# Side-chain swaps in a minibinder against FliS

The target was the flagellar secretion chaperone FliS from *Serpentinimonas*.

Target sequence: MIPPANRSARAYASVALDSRADGSGPHEVVMLLFEGLLERITLGRLAIEQRDVNNKIRHLDRALQILGEGLRTHLDTKAGGELALQLDGLYAYCSVRLLHANAHSDTAALDEVHGLIKQVADAWRETRP

Starting binder: MTEKERRMLEAREEFLDFAIDQAMPFLEATPGASEEEKEREAKKLLRFLREQWREIQEEVEREQ

Computed backbone of the complex, before any changes:
């Protein structure tokens, strides 16, 4: 089990689900998707370490779904300008790396995607309307 | 790691997956929805999810 060490004292804390923040509703829904994506990457990495091929596939397929269907497909490229185009490119890159990790049990690719997505999620949180 | 902590982690994993399933259809574009409607519906969804998660946590805490 991967301990989710953070400033929270509990291993099972969820930033999105335990929050009472009054932020923008759609902004917070996107934060929920980031949290889910990061969790699935972490679980997929754990499954690789445990040589659990079925759970690796399950978790990384879910990660790809969240990234593609939840985050990438709903980027507002009409109104989002250069930032939305940059995010679309980053999400496309991350999808390729997740596919590689799934096919080859590549934990380095997972670590790379996790770090990139974490940076995007942190930036999204900081630009809260 | 205590058994209660492990059960809470399992509950969190399952509920977060459910929450993602509820959130993804909301993010599909609807040309008729105003920004105000999107804000209202997103907040309603989040309130529902957070209340359900809190109830699950309380049930796990009360077991035993």
């Amino acid at each position: 089990m991967i301990p989710p060490a953070n400033r929270s004292a509990r291993a099972y804390a969820s930033v999105a689900l335990d929050s009472r923040a009054d932020g923008s509703g759609p902004h917070e829904v996107v934060m929920l998707l980031f949290e889910g994506l990061l969790e699935r990457i972490t679980l997929g990495r754990l499954a690789i370490e445990q040589r659990d091929v079925n759970n690796k596939i399950r978790h990384l397929d879910r990660a790809l779904q969240i990234l593609g269907e939840g985050l990438r497909t709903h980027l507002d490229t009409k109104a989002g300008g250069e930032l939305a185009l940059q995010l679309d490119g980053l999400y496309a890159y991350c999808s390729v790396r997740l596919l590689h990790a799934n096919a080859h049990s590549d934990t380095a690719a997972l670590d790379e995607v996790h770090g990139l997505i974490k940076q995007v999620a942190d930036a999204w949180r900081e630009t809260r309307p | 790691m205590t058994e209660k902590e492990r059960r809470m982690l399992e509950a969190r994993e399952e509920f977060l997956d459910f929450a993602i399933d509820q959130a993804m259809p909301f993010l599909e574009a609807t040309p008729g929805a105003s920004e105000e409607e999107k804000e209202r519906e997103a907040k309603k969804l989040l309130r529902f999810l957070r209340e359900q998660w809190r109830e699950i946590q309380e049930e796990v805490e009360r077991e035993q």

All structures, and every verdict on whether a swap helped, hurt or maintained binding, were computed rather than measured.

## The binder's helices near target Y12, L17 and V29

The first mutant, F15->H in the binder's first helix, was predicted to weaken binding. F15 had rested against target L17, whereas the smaller, more polar histidine found no steady partner. Binder M8 and L9 also lost their packing on target Y12. The starting design remained the parent, the best design so far and the base for further swaps.

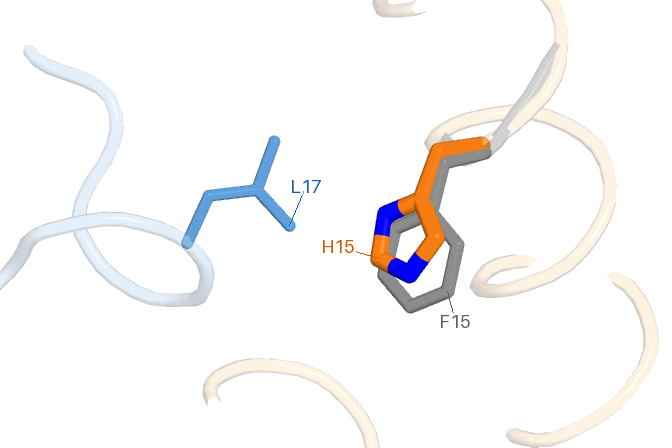
F15->H beside target L17, with the old side chain gray, the new one orange and target residues blue. Only one of the repeated predictions is pictured each time, with dashes for its possible hydrogen bonds; the text follows the consensus of the predictions, so the two can differ.

L49->E, in the second helix, was predicted to weaken binding greatly. L49 had only grazed target L17 and L32, yet the mutant could not be placed reliably on FliS. A charge may be costly beside these leucines, or may disturb the binder's own packing.

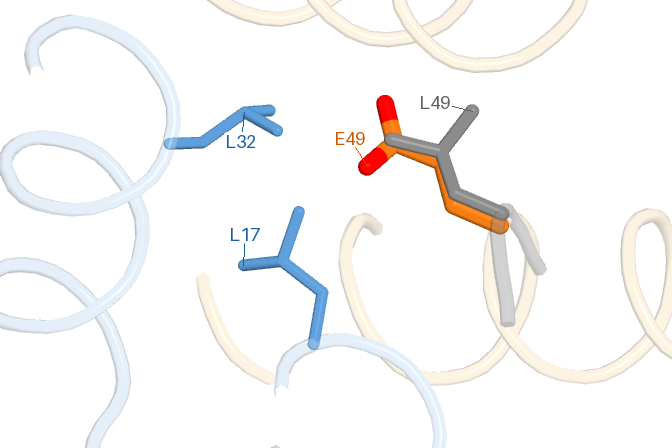
L49->E with target L17 and L32.

Pairing L9->I with R12->V in the first helix also sharply weakened predicted binding. Both original residues had leaned on target Y12, and R12 had hydrogen-bonded to the backbone of target Y12 and A13 and formed salt bridges with target E35 and E39. No dependable complex emerged. Valine cannot replace those polar interactions, a plausible cause, although neither swap was tested alone.

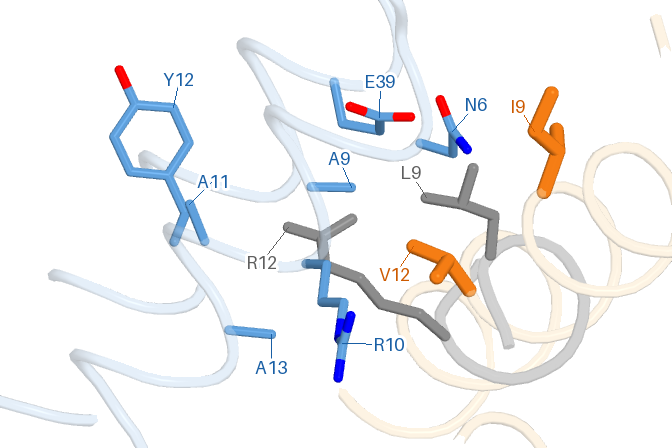
R12->V and L9->I near target Y12, A13 and E39.

A mutant combining L9->R with the second-helix swap L46->I was predicted to weaken binding severely, leaving its placement uncertain. L46 had lain across target G25, E28 and V29, where isoleucine's branch near the backbone might fit poorly. Losing the leucine beside target Y12 could equally have mattered.

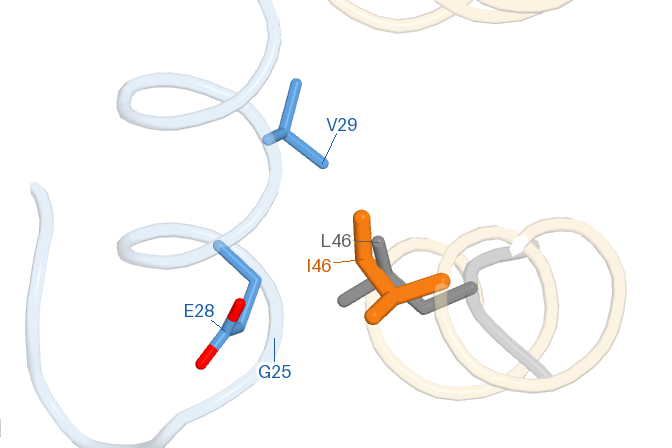
L46->I against target G25, E28 and V29.

Together, M1->N at the binder's tip and F26->H in the first helix weakened modelled binding, so the parent was still unchanged. Position 1 had no lasting target contact in either form. F26 had covered target V29 and histidine did not, suggesting that this spot favors a hydrophobic ring. Several contacts with target Y12 also disappeared.

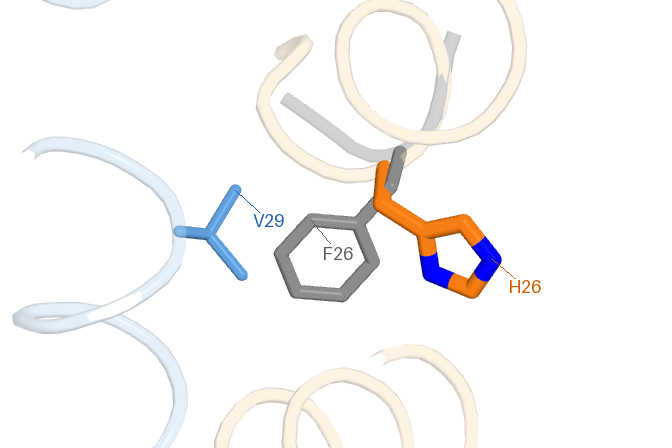
F26->H beside target V29.

## The first helix along target L43, R62 and I66

The first-helix swaps E13->Q and P25->A were predicted to strengthen binding, and this mutant became the parent. Glutamine only brushed target L43, against which glutamate had packed, and position 25 had no steady partner before or after. Binder A23 gained packing on target L33, while some other contacts faded. Removing a proline may have steadied the helix, but the two effects were not separated.

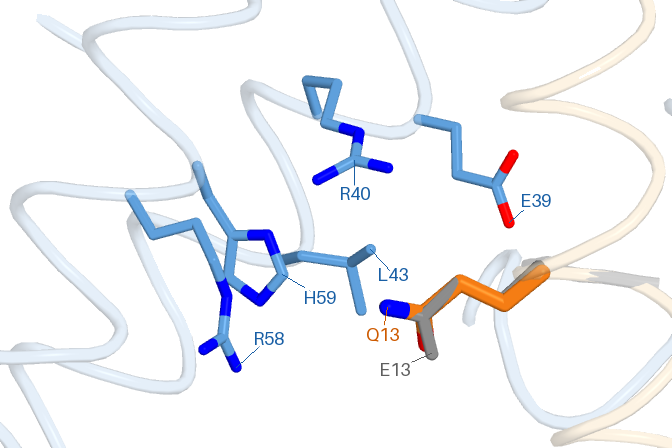
E13->Q among target E39, R40, L43, R58 and H59.

Trimming the same helix with I20->V strengthened predicted binding again and was carried forward. Isoleucine had touched target L32, L33, G36 and I66; valine kept only I66. However, binder L16 regained target G36 and binder A23 reached target L32, so the smaller side chain may have let its neighbors settle closer.

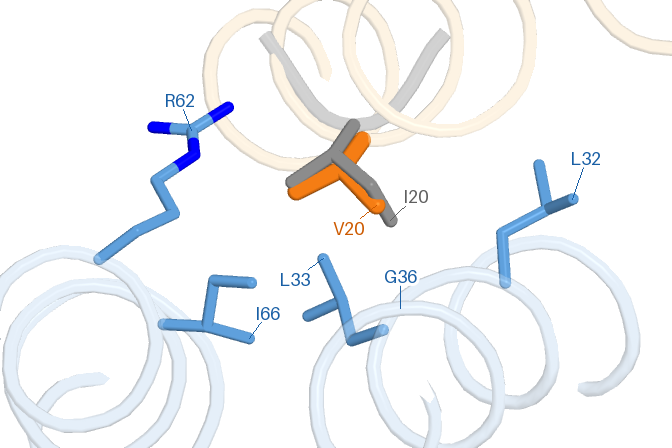
I20->V among target L32, L33, G36 and I66.

Combining D21->E and F26->I in the first helix with K43->L in the second was predicted to weaken binding drastically. In the parent, D21 formed a salt bridge with target R62, F26 lay on target P26 and V29, and K43 skimmed target D22, G23 and G25. A longer acid or a missing ring could have spoiled the fit, but without a trustworthy model the cause stayed open.

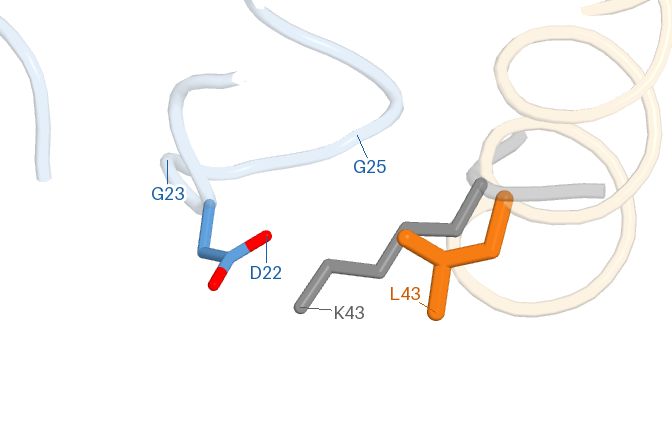
K43->L laid onto the parent's pose, near target D22, G23 and G25.

## The second helix at target S24 and G25

E39->D with E59->Q, both in the second helix, left predicted binding about the same. The shorter aspartate gave up a hydrogen bond and packing with target S24, but kept the bond to the backbone of target G25 and met target P26. Position 59 made no steady contact either way. The parent was retained.

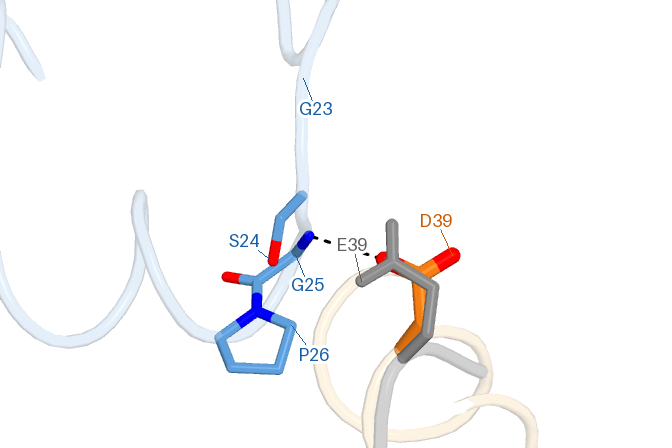
E39->D with target G23, S24, G25 and P26.

When E39->D came with the first-helix swap E28->A, predicted binding again held level. Binder position 28 merely brushed target H74 as either residue, so its charge seemed dispensable. Binder K43 gained a hydrogen bond to the backbone of target G23, without evident benefit.

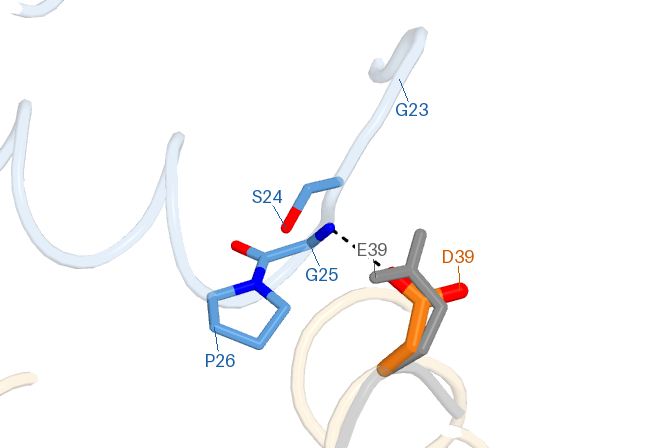
E39->D near target residues G23 through P26.

On its own, E39->D was predicted to preserve binding, and the parent again stayed. Aspartate once more traded target S24 for P26, while binder K43 settled against target G25. Either acid apparently served, perhaps because both reached the backbone of target G25.

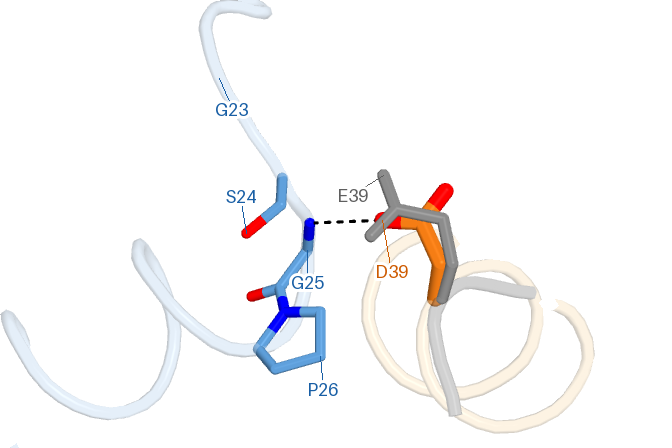
E39->D beside target S24, G25 and P26.

## Across both binder helices

The first-helix swaps Q13->E, V20->I and E28->A were jointly predicted to weaken binding and were dropped. E13 formed a salt bridge with target R58 and I20 recovered its broader packing, but binder L16 lost target E35 and G36, and binder A23 lost target L32. This fitted the idea that isoleucine holds its neighbors away, though the other swaps may have contributed.

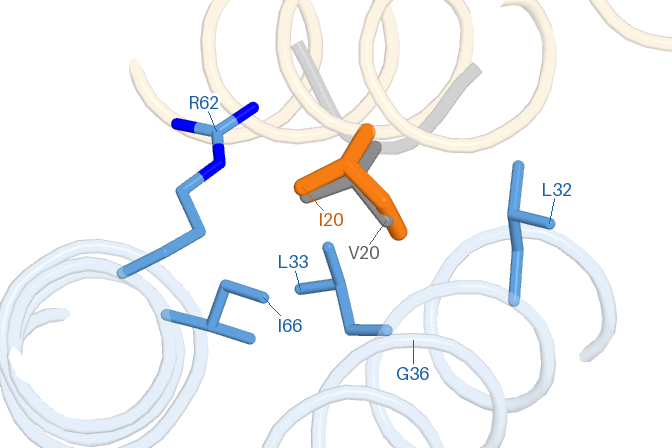
V20->I among target L32, L33, G36 and I66.

A mutant carrying F15->H, P31->A in the connecting loop, and E59->Q was predicted to strengthen binding and became the parent. Here histidine kept the packing on target L17 that it had lost in the starting background, while positions 31 and 59 had no steady target partners. The contacts did not explain the gain, but they suggested that a swap's fit depends on the surrounding sequence.

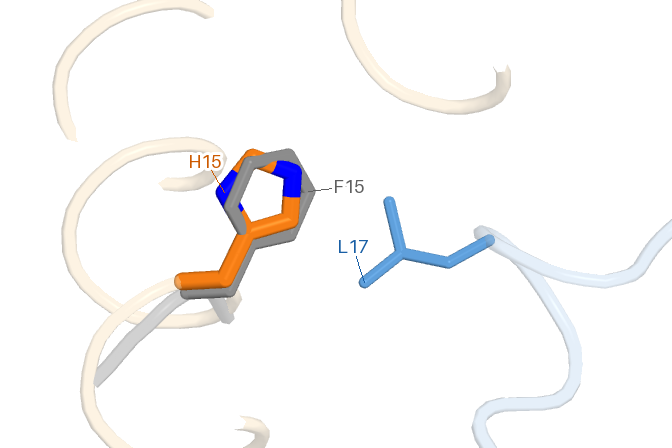
F15->H next to target L17.

M24->I in the first helix plus A42->P in the second weakened computed binding greatly, and no reliable complex was found. M24 had lain against target E69 and G70, and A42 against target G25 and P26. Proline may have distorted the helix, or branched isoleucine may have lacked methionine's flexible reach.

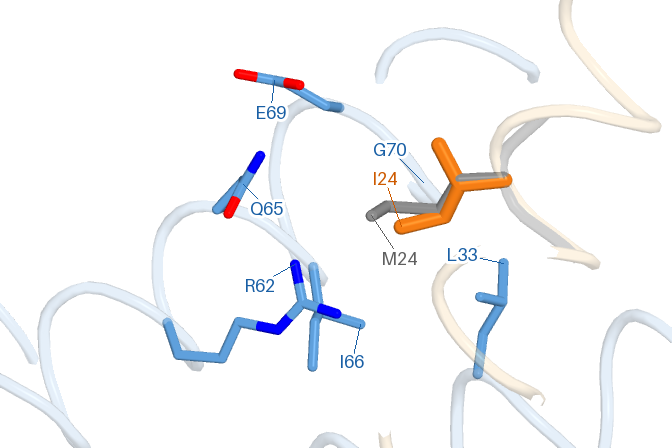
M24->I laid onto the parent's pose, near target Q65, I66, E69 and G70.

E5->K in the first helix and R50->S in the second made little difference to predicted binding and were not kept. Position 5 never held a steady contact. R50 had hydrogen-bonded to the backbone of target A16 and S19 and formed a salt bridge with target E28, whereas serine only grazed target A16. Such polar bonds may barely repay the cost of shedding water, or K5 may have compensated indirectly.

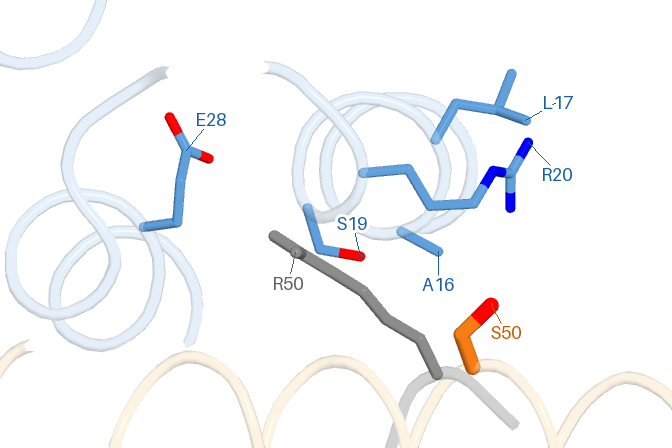
R50->S near target A16, L17, S19 and E28.

Q13->I in the first helix was likewise predicted to leave binding essentially unchanged and was not adopted. Isoleucine kept glutamine's packing on target E39 and L43 and added target A9, suggesting that this position did not need an amide.

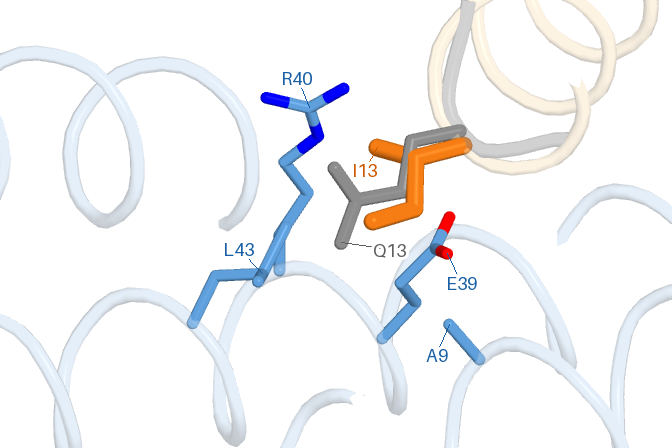
Q13->I with target A9, E39, R40 and L43.

## The whole interface

The best design carried E13->Q, F15->H, I20->V, P25->A, P31->A and E59->Q, which together were predicted to strengthen binding greatly over the start.

Final binder: MTEKERRMLEARQEHLDFAVDQAMAFLEATAGASEEEKEREAKKLLRFLREQWREIQEQVEREQ

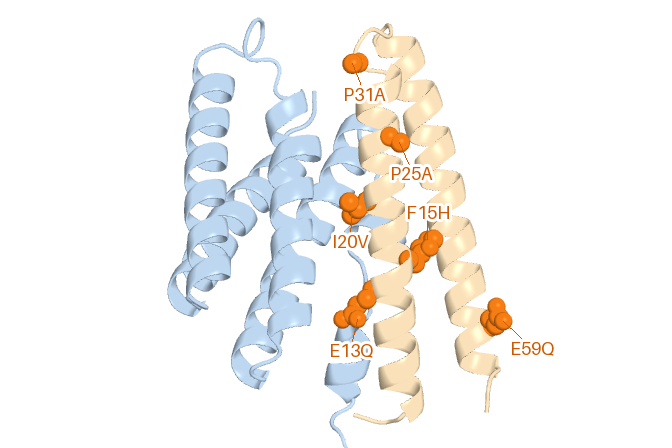
The final complex, with FliS pale blue, the binder pale orange and side chains that differ from the start as orange spheres.

The predictions favored a hydrophobic first-helix face, made of binder L16, A19, V20, A23, M24, F26 and L27, with valine preferred to isoleucine at position 20. Charged residues flanked it: binder R12 paired with target E39, binder D17 with target R40 and R62, and binder D21 with target R62. On the second helix, small A42 and hydrophobic L46 covered the area around target G25, whose backbone bonded to either acid at binder position 39. Binder H15 and W53 packed against target L17. Several of these positions were never varied, so their roles rested on the modelled contacts alone.

Binder position 13 accepted glutamine or isoleucine, and the long side chains of binder E28 and R50 appeared dispensable. The predictions disfavored an acid at position 49 and, with less certainty because the swaps came in combinations, replacing binder L9, R12, D21, M24, F26 or L46, or putting proline at position 42.